# Shaping a minibinder against a Spirosoma four helix bundle protein

Target sequence: MSFTKRVRTLSFDSLYQLIDQAHHEINRRQQFIEHVPALRLRDLPLSVRARDLLYRTIAEKKKLVYWQDAEKLNLSETLKLLVAEDWMQIRYKNVKAYDEIRTAFHTYKAPLERYYGNIESNVSV

Starting binder: SEEEEEKVREAFRKLAWAIIFGSPEETIDAIFEEIEELAKKLKDEKKRKRVEERLKKIKEMLEQ

In silico complex, binder last:
Amino acid sequence: MSFTKRVRTLSFDSLYQLIDQAHHEINRRQQFIEHVPALRLRDLPLSVRARDLLYRTIAEKKKLVYWQDAEKLNLSETLKLLVAEDWMQIRYKNVKAYDEIRTAFHTYKAPLERYYGNIESNVSV
Amino acid sequence: SEEEEEKVREAFRKLAWAIIFGSPEETIDAIFEEIEELAKKLKDEKKRKRVEERLKKIKEMLEQ
């Protein structure tokens, strides 16, 4: 049964509940987007090896005295700091760690694009 | 020239995002071409050659 056919079987009360639940879900997602700028690298679900590689790469770029301090950067700062060569160097050193980092950042792709706007332009082809 | 240098930096960030988020090959190629065109507008020959070297290295690493 299609979604449209299921909706047609609902009472008015059920339809209003559906609308209310949709509004709550939209608000929940928008609050999540508002919290993305505060997320730090320490909050990402990364293995020890992936963290070590990412943090040391950041530390070299920022010239940190203590490389572990990289954990305090948020996702946006990291994406502005690391350029393509840096990501490719991580991949070269450890493909599995690179894939972990990509996957963790990918969870936040949509909100990062909407909030910062720096990658919203796709090159027309 | 400072504005042109910032445009180059922004394009490299766009390239990094396209790579890390797995954009289509066509999109990545278009960003490469954009950076090449921006590099031509740089007045400092040393900086222009560095951009070209960075692009070559990135392209080689992507193909590994």
């Amino acid at each position: 049964m299609s979604f449209t056919k299921r909706v047609r079987t609902l009472s008015f009360d059920s339809l209003y509940q559906l609308i209310d639940q949709a509004h709550h879900e939209i608000n929940r997602r928008q609050q999540f987007i508002e919290h993305v700028p505060a997320l730090r690298l320490r909050d990402l679900p990364l293995s020890v090896r992936a963290r070590d590689l990412l943090y040391r790469t950041i530390a070299e770029k920022k010239k940190l005295v203590y490389w572990q301090d990289a954990e305090k950067l948020n996702l946006s700062e990291t994406l502005k700091l690391l350029v393509a060569e840096d990501w490719m160097q991580i991949r070269y050193k450890n493909v599995k760690a690179y894939d972990e980092i990509r996957t963790a950042f990918h969870t936040y792709k949509a909100p990062l694009e909407r909030y910062y706007g720096n990658i919203e332009s796709n090159v027309s082809v | 020239s400072e504005e042109e240098e910032e445009k180059v930096r922004e394009a490299f960030r766009k390239l990094a995002w396209a790579i890390i988020f797995g954009s289509p090959e066509e999109t990545i190629d278009a960003i490469f071409e954009e950076i090449e065109e921006l590099a031509k507008k740089l007045k400092d020959e040393k900086k222009r050659k560095r951009v070209e070297e960075r692009l070559k290295k990135i392209k080689e690493m992507l193909e590994q």

The target, a four helix bundle protein from Spirosoma, offers a largely helical site where hydrophobic Leu79, Ala84, Trp87, Met88 and Phe105 lie among charged Glu85, Arg91, Arg102 and Lys109. The 64-residue binder meets it with helices 1 and 3. Residues cited with numbers up to 64 are the binder's, and all higher ones are the target's.

Every structure and binding effect described here is computed, not measured. Each trial mutates the best design so far, called the parent.

## The contact helices and the loop after helix 1

Trial 1. What does W17F/R54K/M61K do to the starting design?

Result: It is predicted to weaken binding. In the parent, Trp17 on helix 1 touches target Leu79 and Leu112 and hydrogen-bonds to the Leu79 backbone. On helix 3, Arg54 pairs with Glu85 and Met61 rests on Met88. Phenylalanine cannot make that hydrogen bond, and Lys61 brings charge to a hydrophobic contact. Either could matter, but the variant cannot be placed reliably.

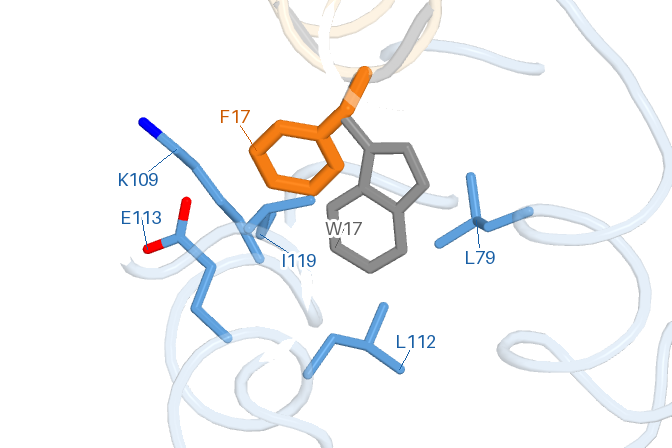
W17F overlaid on the parent's pose near target Leu79 and Leu112, with the old side chain gray, the new one orange and target residues blue. The close-ups each come from a single predicted structure, whose polar contacts are dashed; the text counts only contacts that most of the models share.

Trial 2. How does R13W/A16I/A30S fare?

Result: The variant is a poorer predicted binder, and its placement is uncertain. The parent's Arg13 hydrogen-bonds to the backbone of target Lys80, while Ala16 sits against Val83 and Ala84, where bulkier side chains may not fit. Ala30, on helix 2, has no lasting target contact.

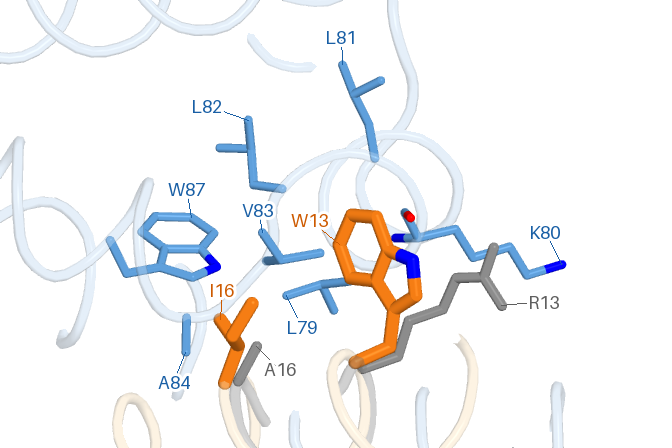
R13W/A16I overlaid on the parent's pose near target Lys80, Val83 and Ala84.

Trial 3. What follows from I19F/G22Q/S23D?

Result: Predicted affinity rises, and this becomes the parent. Phe19 keeps isoleucine's contact with target Met88, adds Ala84 and makes a backbone hydrogen bond to Arg102. In the previously little-used loop, Gln22 lies against Arg102 and Asp23 forms a salt bridge with Lys109. Binder Ile20 also trades Tyr98 for Phe105. The broader interface probably helps, though no single mutation can be credited.

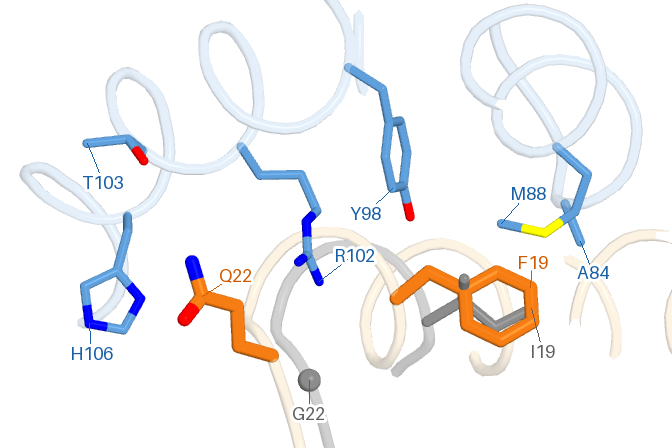
I19F/G22Q beside target Ala84, Met88 and Arg102.

## The hydrophobic face of helix 1

Trial 4. What is the effect of F19V/F21V/Q64N?

Result: It is expected to reduce affinity sharply. The parent's Phe19 covers target Ala84 and Met88, and Phe21 nestles among Leu79, Phe105, His106, Lys109 and Leu112. Valines would probably cover much less, although no dependable pose emerges. Terminal Gln64 bonds to Arg91 through its backbone, which asparagine could in principle also do.

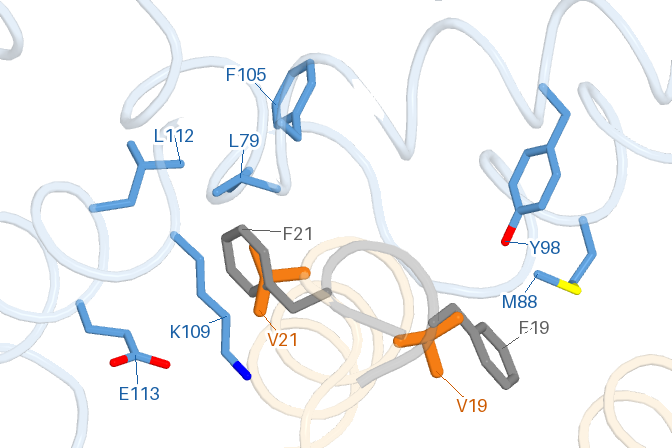
F19V/F21V with target Leu79, Met88 and Phe105.

Trial 5. How does F19V/I58K/L62Q compare with the parent?

Result: It is a much poorer predicted binder, with no trustworthy pose. Besides removing the Phe19 ring, it replaces helix 3's Ile58, against target Glu85, and Leu62, against Met88. Lysine might pair with Glu85, but losing two hydrophobic partners of Met88 plausibly costs more.

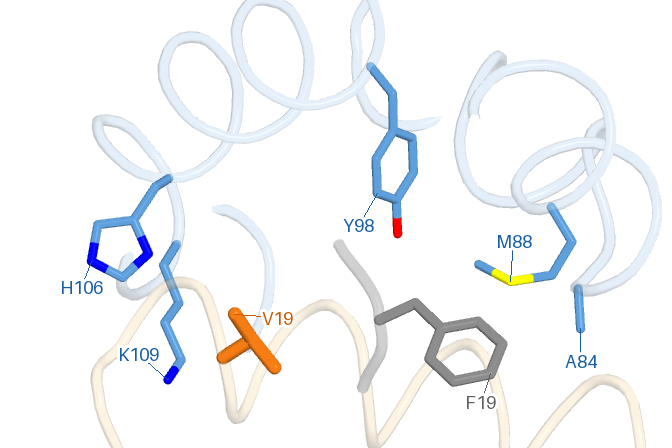
F19V overlaid on the parent's pose near target Ala84 and Met88.

Trial 6. What does F21I do alone?

Result: Predicted affinity falls steeply. The variant's contacts are uncertain, but hydrophobicity alone appears insufficient here. Short, branched isoleucine probably cannot span the space between target Leu79, Phe105 and Lys109 as the flat ring does.

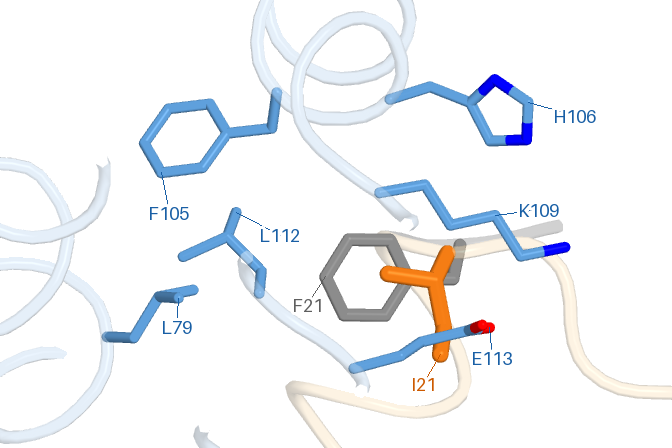
F21I among target Leu79, Phe105, His106 and Lys109.

Trial 7. What does W17L do alone?

Result: It is predicted to strengthen binding greatly and is carried forward. In this parent, Trp17 touches target Leu79, Leu112 and Glu113, whereas Leu17 touches only Leu79. Elsewhere, binder Phe21 leaves Leu79, Glu5 and Val8 reach Val125, and Glu6 approaches the like-charged Glu120. Leucine may fit more easily, but the contacts do not explain so large a gain.

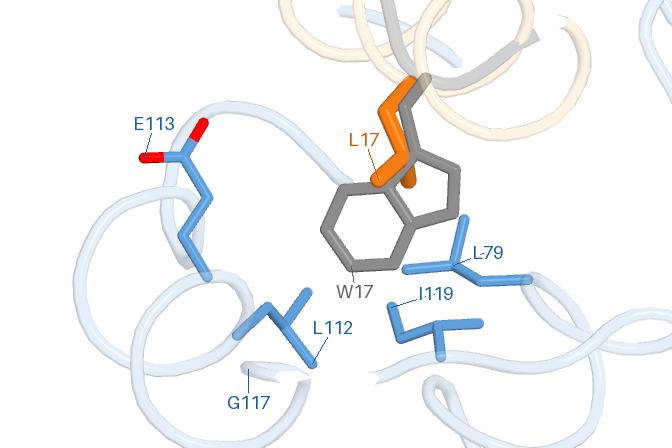
W17L beside target Leu79, Leu112 and Glu113.

Trial 8. What happens with R13F/K14R/F19Y?

Result: It is predicted to destabilize the complex severely, leaving no clear pose. Phenylalanine cannot replace Arg13's hydrogen bond to the backbone of target Ile119, and tyrosine adds a hydroxyl to the ring by Ala84 and Met88. Lys14 has no steady partner in the parent. These effects cannot be separated here.

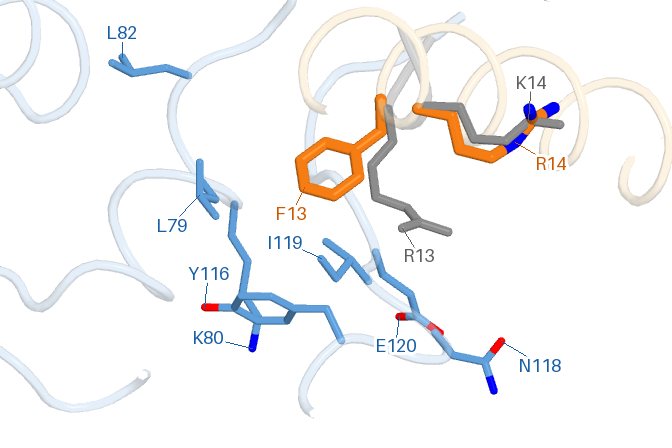
R13F/K14R overlaid on the parent's pose near target Lys80 and Ile119.

## Around target Glu85, Trp87 and Met88

Trial 9. Where does F19D/D23Y/R54K lead?

Result: Predicted affinity is about unchanged, and the parent stays. The binder shifts, losing its Val125 contacts. Asp19 exchanges the ring's packing on target Ala84 and Met88 for a salt bridge with Arg102 and a hydrogen bond to Tyr98. Tyr23 gives up the Lys109 salt bridge but lies along Lys109, Glu113, Ile119 and Glu120, hydrogen-bonding to Glu113. Lys54 still pairs with Glu85. Gains and losses seem to cancel.

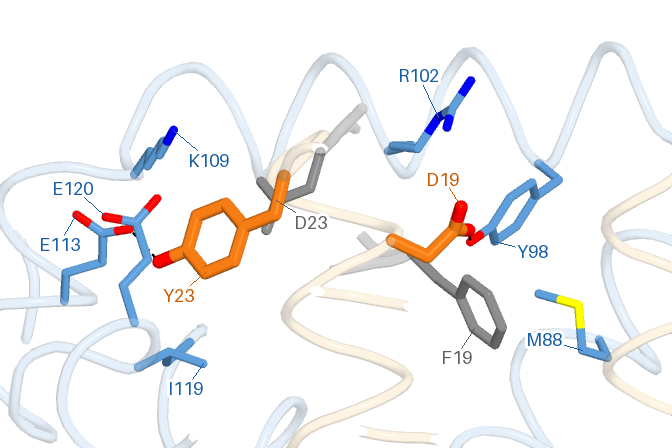
F19D/D23Y with target Tyr98, Arg102, Lys109 and Glu113.

Trial 10. How does the design respond to E5K/L17E/R54M?

Result: Predicted affinity falls a long way, and the binder has no convincing placement. Methionine cannot keep Arg54's salt bridge with target Glu85, glutamate puts charge where Leu17 meets Leu79, and Lys5 reverses the charge beside Val125. Any of these could contribute.

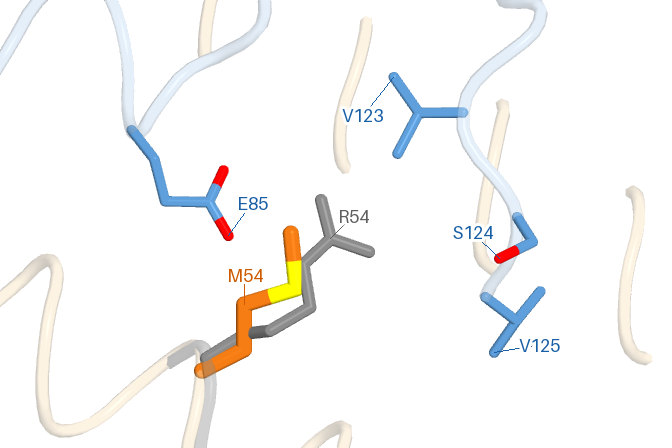
R54M overlaid on the parent's pose near target Glu85 and Val125.

Trial 11. What comes of E5W/F19L/L62V?

Result: It is predicted to weaken binding greatly. In the parent, Glu5 touches target Val125, while Phe19 and Leu62 both contact Met88. Shrinking that pair may loosen the packing, and tryptophan may be awkward at position 5, but there is no reliable pose to confirm either idea.

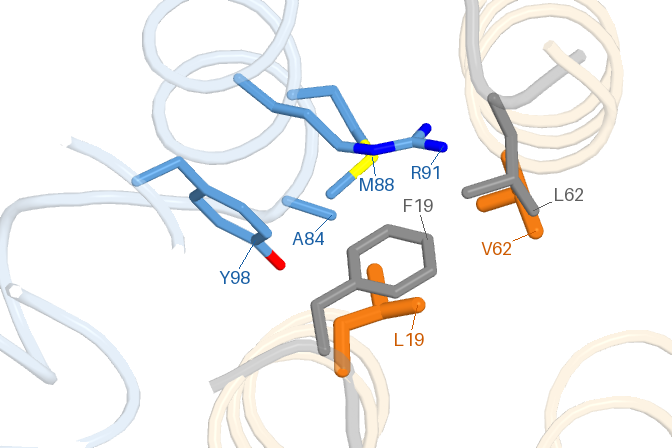
F19L/L62V beside target Ala84, Met88 and Arg91.

Trial 12. What is the effect of R13H/I20A/I58V?

Result: It is expected to enhance affinity greatly, and becomes the parent. His13 loses arginine's hold on target Ile119 and only grazes Leu79 and Lys80. Ala20 keeps Trp87 but releases Leu79 and Phe105, while Val58 adds Ala84 to the Glu85 contact. The Val125 contacts and the close approach of Glu6 to Glu120 disappear.

Meanwhile, binder Phe19 reaches Trp87, and Phe21 regains Leu79 and makes a backbone hydrogen bond to His106. Together, the smaller side chains may let both rings settle closer.

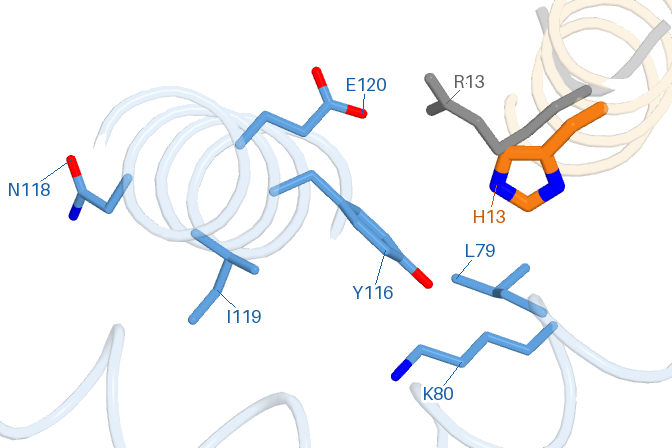
R13H near target Leu79, Lys80 and Ile119.

Trial 13. How does F19Y/K46E/L62A fare?

Result: It is a comparable predicted binder and is not kept. Tyr19 preserves the ring's contacts with target Ala84, Trp87 and Met88, and position 46 has no steady partner either way. Ala62 loses Met88 but retains the backbone bond to Arg91, while binder Met61 gains Glu85. The hydroxyl thus seems tolerable in this setting.

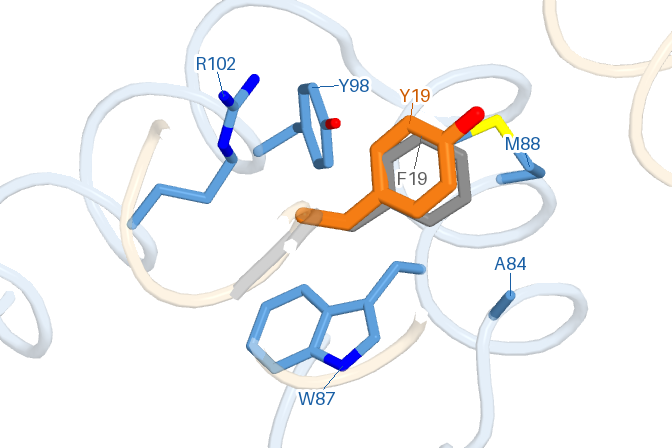
F19Y beside target Ala84, Trp87 and Met88.

## The loop and helix 3

Trial 14. What happens with Q22L/D23R/R54Y?

Result: It is predicted to destabilize the complex greatly, with the new contacts unresolved. Leucine cannot make Gln22's hydrogen bond to target Thr103, Arg23 puts positive charge where Asp23 pairs with Lys109, and Tyr54 cannot form a salt bridge with Glu85. Losing these polar matches together is a likely cause.

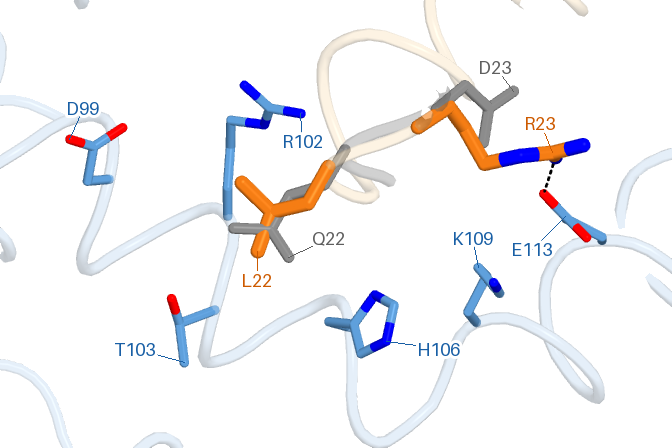
Q22L/D23R with target Arg102, Thr103 and Lys109.

Trial 15. What does M61E do alone?

Result: The variant is a far poorer predicted binder and cannot be positioned with confidence. Met61 lies against target Met88 and Gln89, with its backbone bonded to Arg91. A carboxylate is probably costly to bury against Met88, despite the nearby arginine.

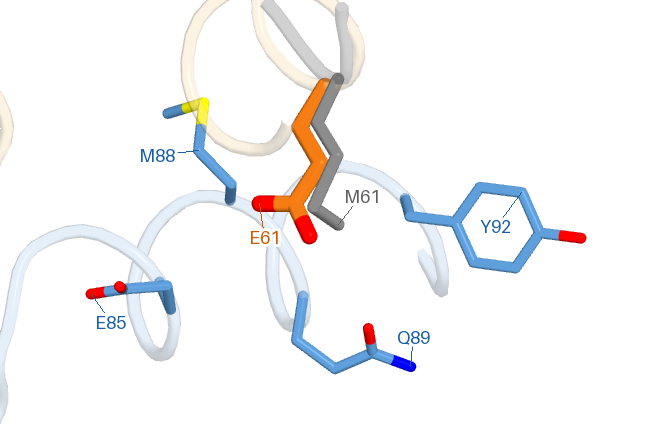
M61E overlaid on the parent's pose near target Glu85, Met88 and Gln89.

Trial 16. What follows from Q22E?

Result: Predicted affinity holds roughly level, so the parent stays. Similarly shaped Glu22 keeps the contacts with target Arg102 and His106 and the hydrogen bond to Thr103, adding packing on Thr103 and a backbone bond to His106. The backbone bonds of binder Phe19 and Phe21 switch partners. The added charge brings no evident advantage.

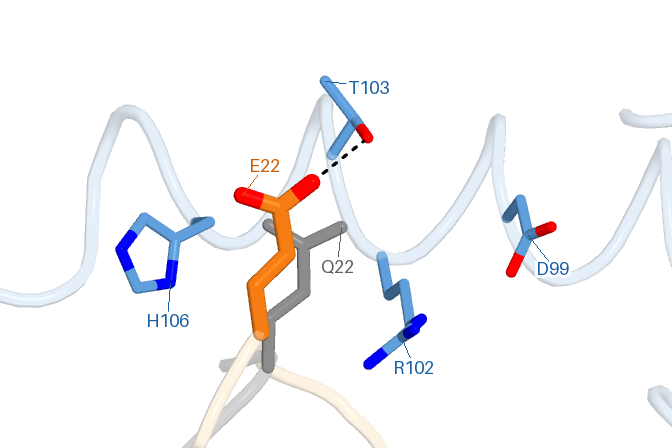
Q22E beside target Arg102, Thr103 and His106.

## The whole interface

The best design comes from trial 12 and is a far better predicted binder than the start. It combines I19F/G22Q/S23D, W17L and R13H/I20A/I58V.

Final binder: SEEEEEKVREAFHKLALAFAFQDPEETIDAIFEEIEELAKKLKDEKKRKRVEERLKKVKEMLEQ

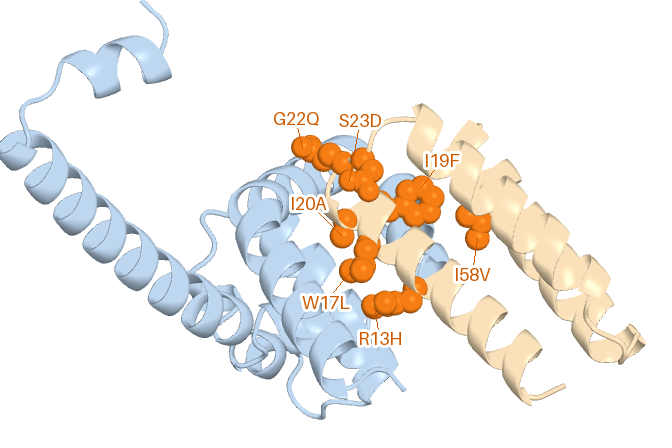
The final complex, with the target pale blue, the binder pale orange and side chains that differ from the start as orange spheres.

The predictions favor a hydrophobic face on binder helix 1. Phe21 lies against target Leu79, Phe105 and Leu112, and leucine is preferred to tryptophan at 17. An aromatic ring at 19 covers Ala84, Trp87 and Met88, although aspartate is tolerated in one shifted, multiply mutated design. Leu15 and the small Ala16 and Ala20 complete the face.

In the loop, they favor glutamine or glutamate at 22 for target Thr103, and aspartate at 23 for Lys109. On helix 3, they favor a positive residue at 54 for Glu85, a compact hydrophobic one at 58, and methionine at 61 for Met88. Support for the choices at 19, 20, 23, 54 and 58 comes only from combined mutations.

The clearest things to avoid are isoleucine at 21 and glutamate at 61. Combinations that put valine or leucine at 19, place glutamate at 17 or remove the charge at 54 are also predicted to weaken binding greatly.